# Designing a nanobody against a HicB family antitoxin

The target is a type II toxin-antitoxin system HicB family antitoxin from Hyphomicrobiales, possibly one domain of it: MIAMPHVYALVHEERGSFGISFPDFPGCISGGHTLDEAIRRGAKALNFHVAGMVEGGERLPTLRSLDELRADAEFVESLDGGDLALVKFGIPDRCRG

The starting nanobody, numbered sequentially along its chain: QVQLQESGGGLVQAGGSLRLSCAASGNSISDLDMGWYRQAPGKEREFVAGIVDEFPSYADSVKGRFTISRDNAKNTVYLQMNSLKPEDTAVYYCAARGDSSVSLYWGQGTQVTVSS

Predicted complex (target, then binder):
């Protein structure tokens, strides 16, 4: 069974394409030529990142609410000129045996 | 079944460089998400770098020093590690995931030791 929560992502347009990053998963980034492509590729990158964290025994970060993110000065600075997206992703179940 | 073979680890002085290789068999790496993880003694295995749909991602601790790349013709993923620090000492594992798989394939690991 795989849980499918949502997490906030930052989306920025750069030189005719789109970048996406995840404040609660530092270093997880992706992009695309369209907004839809950047979100889809971002979700795929996040799914790979999270699967590796779970299998490696790392604890997943707390998925912050928008209010919690807005209290983070680094997030507020990063949001400048960009947009928020809410991205669904999967968390593998480690109880399989 | 995907099989992964890491190589390129070793002993290096701080400030030095190494390039790790991960040769894949059983599937084309063009169909895989691939990445590198590391585990230092007494610590959990942690994400280092990944490459998904040609987009690389890096842990903050290695950003600007490490570069992940792939060579589809050799079916191999690389991790170029520059400006190495003693804190980078770990066993480095290659990982891969296919589109339909929930779990990852892991290599056996290669030791990287950075001395001062």
């Amino acid at each position: 069974m795989i849980a499918m929560p949502h997490v906030y992502a930052l989306v920025h347009e750069e030189r005719g394409s789109f970048g996406i990053s995840f404040p609660d998963f530092p270093g997880c980034i992706s992009g695309g030529h369209t907004l839809d492509e950047a979100i889809r590729r971002g979700a795929k990158a996040l799914n790979f990142h999270v699967a590796g964290m779970v299998e490696g025994g790392e604890r997943l970060p707390t998925l912050r609410s928008l209010d919690e993110l807005r209290a983070d000065a680094e997030f507020v600075e990063s949001l400048d000129g960009g947009d928020l997206a809410l991205v669904k992703f999967g968390i593998p179940d480690r109880c399989r045996g | 079944q995907v099989q992964l073979q890491e190589s390129g680890g070793g002993l290096v002085q701080a400030g030095g460089s190494l390039r790790l290789s991960c040769a894949a068999s059983g599937n084309s790496i063009s169909d895989l998400d691939m990445g590198w993880y590391r585990q230092a003694p007494g610590k959990e295995r942690e994400f280092v770098a990944g490459i998904v749909d040609e987009f690389p991602s890096y842990a903050d601790s290695v950003k600007g020093r490490f570069t992940i790349s792939r060579d589809n013709a050799k079916n191999t993923v690389y991790l170029q590690m520059n400006s190495l620090k003693p804190e980078d000492t770990a066993v480095y594992y290659c990982a891969a995931r296919g589109d339909s798989s929930v779990s990852l394939y892991w290599g056996q690991g290669t030791q990287v030791t950075v001395s001062s």

Every structure and binding outcome here is predicted, not measured.

## V52W + F55L + V102N

Problem: How does the nanobody take V52W + F55L in CDR2, with V102N in CDR3?

Solution: Computed binding goes down sharply, and no reliable complex emerges. V52 originally rests against target K44, A45 and F48, and F55 against target S30 and G31. Tryptophan may crowd the helix, though the three effects cannot be separated.

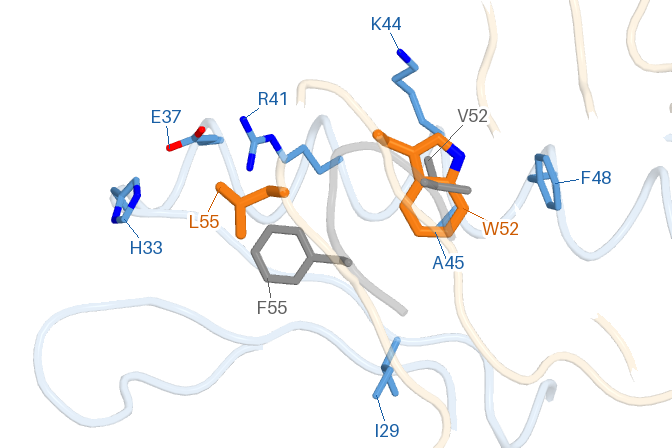
V52W and F55L near target R41, K44, A45 and F48, with old side chains gray, new ones orange and target residues blue. Throughout, dashed lines are the polar contacts of just the one model drawn; only those that persist from model to model count as bonds in the text.

## D33F + F55P

Problem: What follows from D33F in CDR1 and F55P in CDR2?

Solution: The pair is predicted to be very damaging, leaving the binding mode uncertain. Phenylalanine cannot reproduce D33's salt bridge to target K44, and proline probably covers the target strand less well than F55.

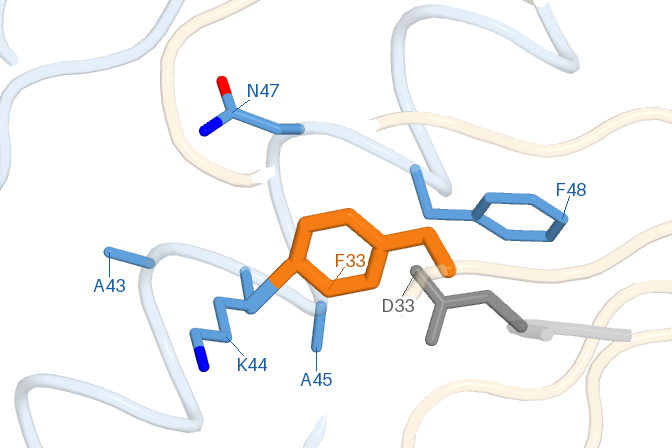
D33F beside target K44, N47 and F48.

## S57R + L104V

Problem: How do S57R in CDR2 and L104V in CDR3 fare?

Solution: This candidate is a far poorer predicted binder, with no dependable placement. S57 hydrogen-bonds to the backbone of target I29, while L104 lies against target F48, A51 and E55. Arginine may be too long, or valine too short.

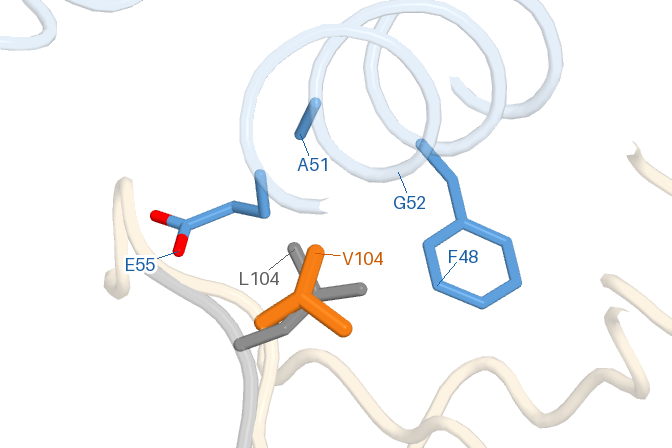
L104V beside target F48, A51 and E55.

## D33P + Y58L

Problem: What happens with D33P in CDR1 and Y58L in CDR2?

Solution: The modelled interface improves, making this the working design. P33 keeps contact with target F48 but gives up the K44 salt bridge, and L58 loses a backbone hydrogen bond to target G27. Binder D53 also loses its bridge to target K44, while binder Y37 gains a hydrogen bond to the target M53 backbone. Proline may steady CDR1, but neither substitution is tested alone.

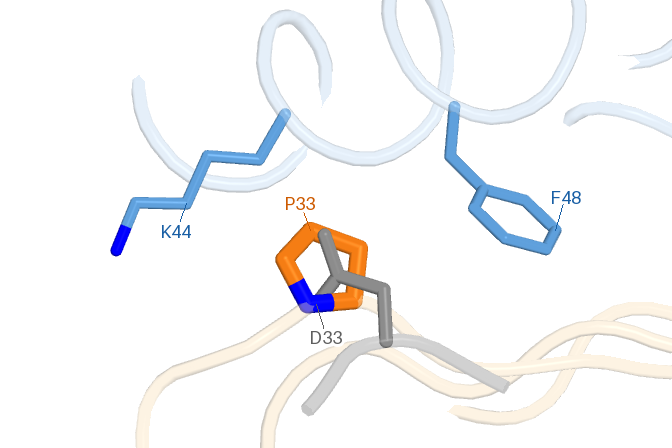
D33P beside target K44 and F48.

## M34I + V52Q + R97F

Problem: What comes of one substitution per CDR, M34I + V52Q + R97F?

Solution: Computed binding falls steeply, and the complex cannot be placed reliably. M34 only grazes target F48, whereas V52 and R97 sit against the target helix. Losing either valine's compact shape or arginine's polar reach could matter.

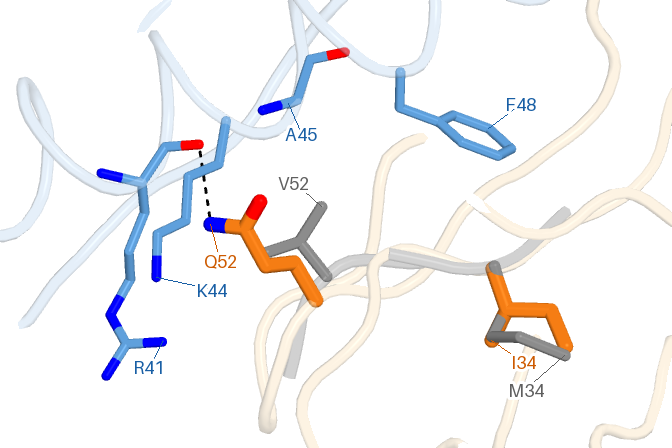
V52Q and M34I near target R41, K44, A45 and F48.

## R97Q

Problem: What does R97Q do alone in CDR3?

Solution: It is predicted to be advantageous and joins the working design. Like arginine, glutamine lies against target N47 and F48, but it adds a hydrogen bond to the F48 backbone. The shorter, neutral side chain apparently suits this spot.

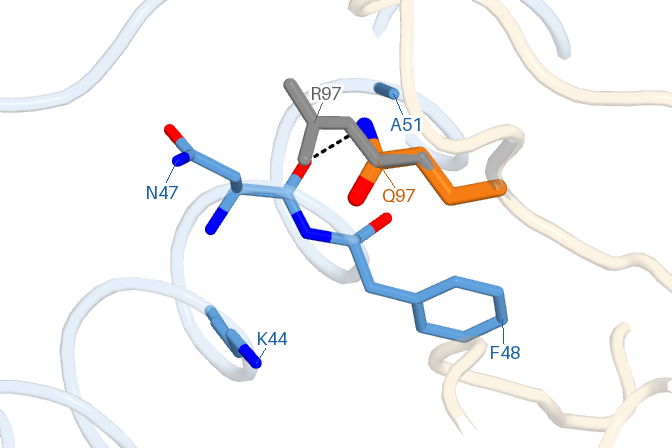
R97Q beside target N47 and F48.

## S103G

Problem: How does CDR3 respond to S103G?

Solution: The substitution is predicted to be tolerated, without a clear gain, so serine stays. Its hydrogen bond to target E55 gives way to glancing contacts with target A51, E55 and P92, suggesting that this bond is dispensable.

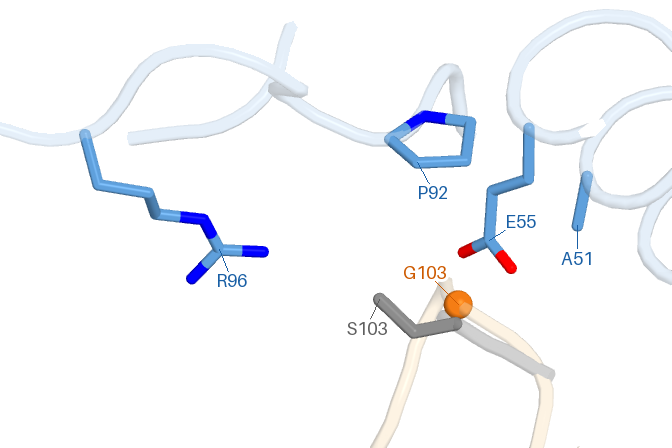
S103G near target A51, E55 and P92.

## G35D + F55Y

Problem: What is the effect of G35D in CDR1 with F55Y in CDR2?

Solution: The modelled interface deteriorates badly, and no trustworthy arrangement remains. Replacing G35 could put a charge beside hydrophobic target F48. Tyrosine also adds a hydroxyl to the ring that covers target S30 through G32 and R41. Either might be responsible.

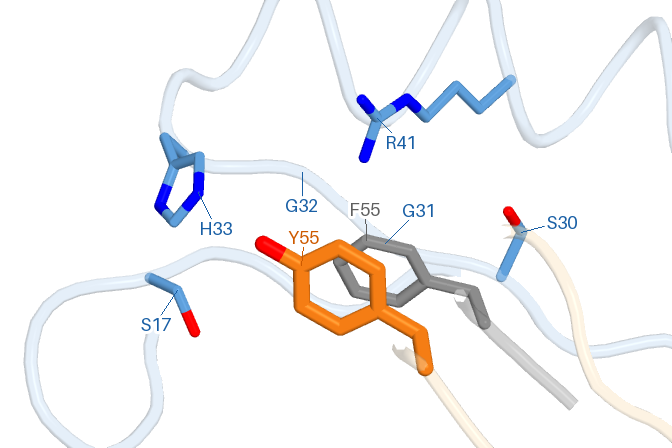
F55Y near target S30, G31, G32 and R41.

## Q97V

Problem: Where does Q97V take CDR3?

Solution: The result is a much poorer predicted binder. Valine still meets target F48 but loses both the N47 contact and the backbone hydrogen bond, while binder S103 lets go of target E55. Position 97 seems to need length and a polar tip.

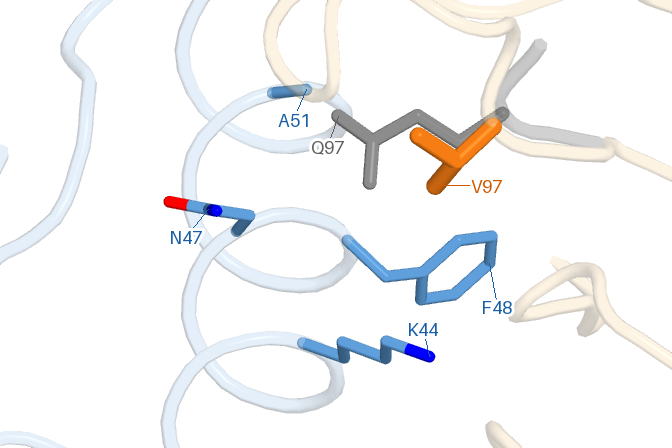
Q97V beside target N47 and F48.

## P33E + V52I

Problem: How do P33E in CDR1 and V52I in CDR2 work together?

Solution: Computed binding goes down a long way. Yet E33 restores a salt bridge to target K44, and I52 retains valine's contacts with target R41, K44 and A45. The contacts do not explain the loss.

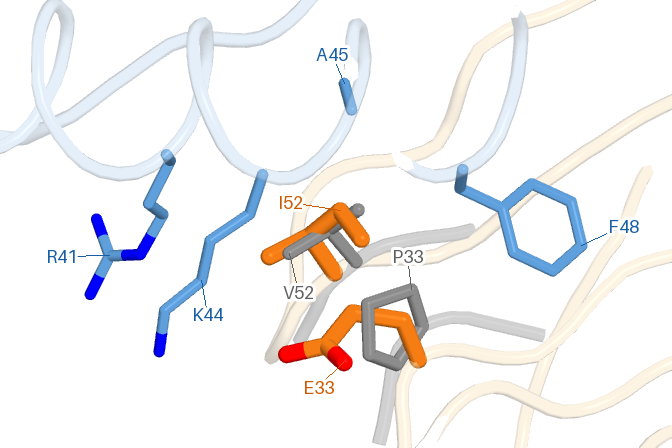
V52I and P33E near target R41, K44, A45 and F48.

## P33Y + G50D + D53L

Problem: What about P33Y in CDR1, with G50D + D53L in CDR2?

Solution: The combination is predicted to be severely damaging and yields no credible complex. Leucine cannot maintain the salt bridge D53 now makes with target R41. The other substitutions add bulk and charge near target F48, so the cause remains open.

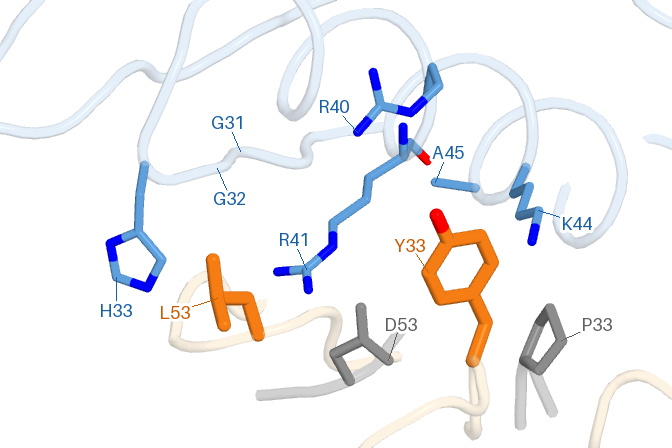
P33Y and D53L near target R41, K44 and A45.

## P56D + S57Y

Problem: How does CDR2 handle P56D + S57Y?

Solution: The modelled interface deteriorates. D56 makes no lasting contact where proline brushed target I29. Y57 touches target C28, I29 and A45, trading serine's backbone partner I29 for A45, while binder F55 leaves target R41. The loop may fit less comfortably despite the added contacts.

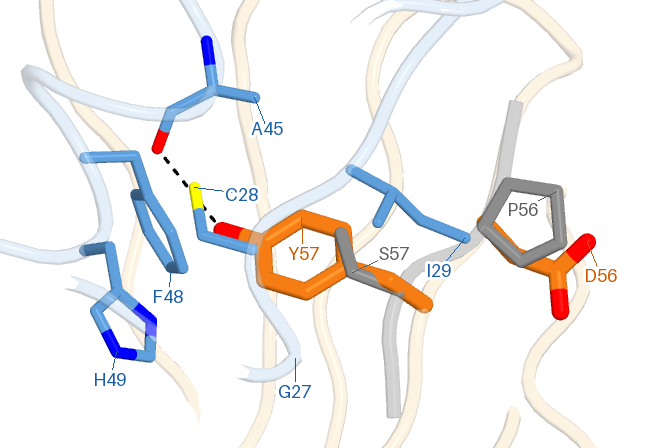
S57Y and P56D near target C28, I29 and A45.

## L58I + A96L + L104S

Problem: What do L58I in CDR2 and A96L + L104S in CDR3 bring?

Solution: Predicted binding drops heavily, with no convincing docked structure. L58 and A96 only skim target G27 and F48, respectively. Serine would remove much of L104's hydrophobic cover over the target helix, although a larger residue at 96 could also interfere.

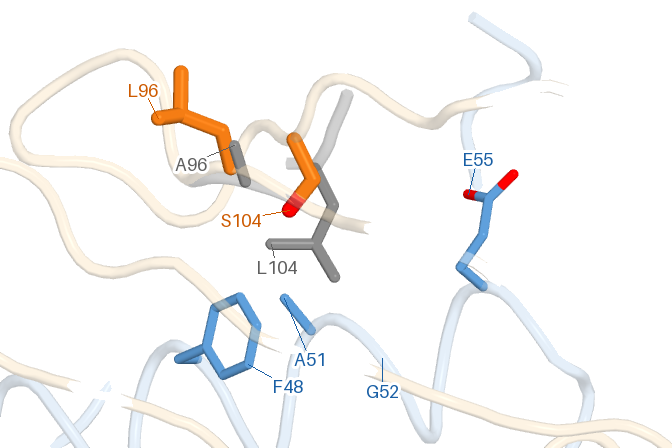
L104S and A96L near target F48, A51 and E55.

## D99P + S100G + V102L

Problem: What happens to CDR3 with D99P + S100G + V102L?

Solution: This is a better predicted binder, and all three substitutions carry forward. V102 touches target M1 and P92, whereas L102 reaches target I2, G90 and P92. Positions 99 and 100 make no stable contact before or after. Leucine's reach, a more favorable turn, or both could explain the gain.

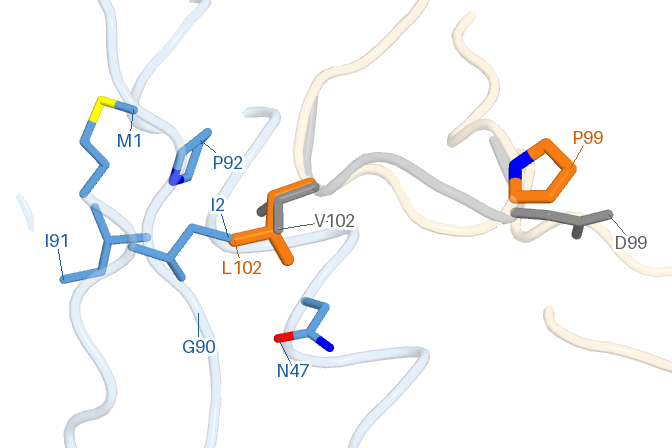
V102L and D99P near target I2, G90 and P92.

## G50A + S57G

Problem: What results from G50A + S57G in CDR2?

Solution: Computed binding goes up, and the working design takes both. Alanine's methyl turns a faint contact with target F48 into close packing. G57 pulls back from target I29, while binder F47 gains contact with target G27. The pair may let the surfaces settle together.

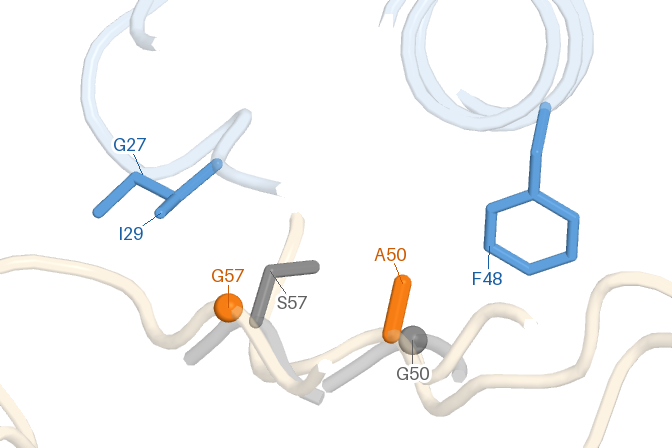
S57G and G50A near target G27, I29 and F48.

## M34I + L104F

Problem: How do M34I in CDR1 and L104F in CDR3 perform?

Solution: Together they are predicted to be damaging. I34, like methionine, scarcely meets target F48. F104 adds contact with target G52 but loses leucine's backbone hydrogen bond to target E55, and binder Q97 loses its bond to target N47. The ring may displace CDR3.

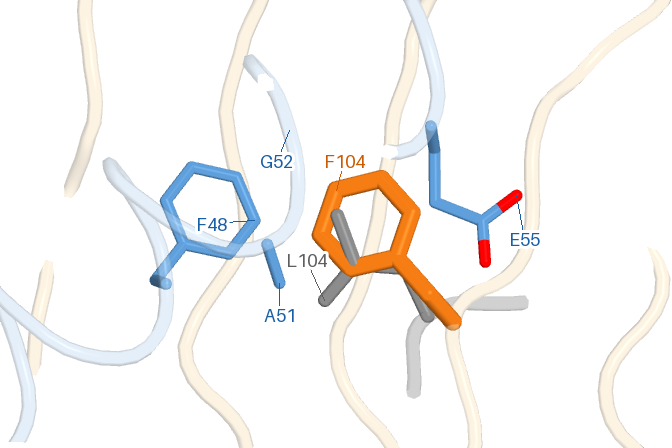
L104F beside target F48, A51, G52 and E55.

## F55W + A95G + Q97P

Problem: What comes of F55W in CDR2, with A95G + Q97P in CDR3?

Solution: Computed binding declines. W55 keeps phenylalanine's contacts and adds target H33, but G95 largely withdraws from target F48. Proline cannot donate Q97's hydrogen bonds to the target N47 and F48 backbones, a plausible contributor to the loss.

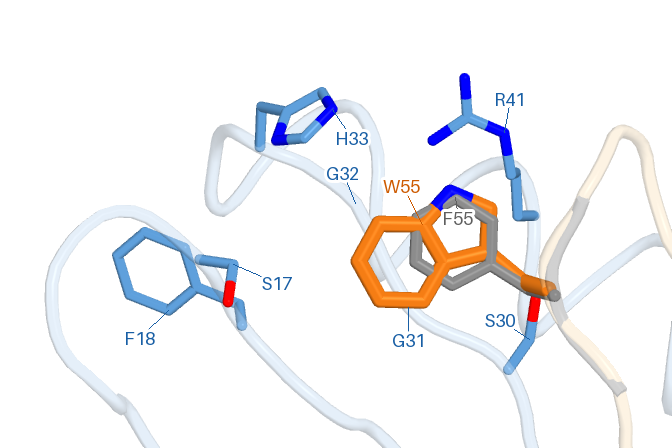
F55W near target S30, G31, G32, H33 and R41.

## The final design

The best design carries D33P + G50A + S57G + Y58L + R97Q + D99P + S100G + V102L. It is a far better predicted binder than the start, with a confidently modelled interface.

Its sequence: QVQLQESGGGLVQAGGSLRLSCAASGNSISDLPMGWYRQAPGKEREFVAAIVDEFPGLADSVKGRFTISRDNAKNTVYLQMNSLKPEDTAVYYCAAQGPGSLSLYWGQGTQVTVSS

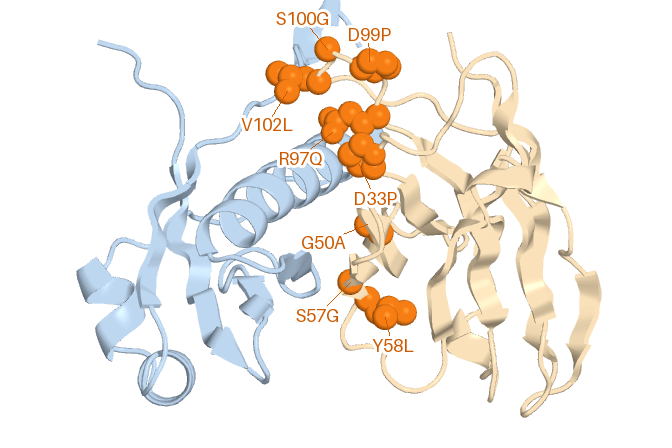
The final complex, with the target pale blue, the binder pale orange and substituted side chains as orange spheres.

## What this target wants

The predictions favor compact, nonpolar side chains around target F48, supplied by binder P33, A50, A95 and L104. They also favor glutamine at binder position 97, bonding to the target N47 and F48 backbones. That preference has the clearest support, because it is tested alone.

In CDR2, the favored design keeps small, hydrophobic V52 against the target helix, acidic D53 paired with target R41, and aromatic F55 over target S30 through G32. In CDR3, L102 reaches target G90 and P92. The framework contributes too: binder Y37 hydrogen-bonds to the target H49 and M53 backbones, W106 bonds to target E55, and F47 lies against target G27 and H49.

The predictions argue against valine at 97. More tentatively, since these substitutions come in combinations, they disfavor acidic residues at binder positions 35 and 50, bulk at 33, 52 and 57, and replacing F55 or L104. A salt bridge to target K44 appears unnecessary, and close fit seems to matter more than extra contacts.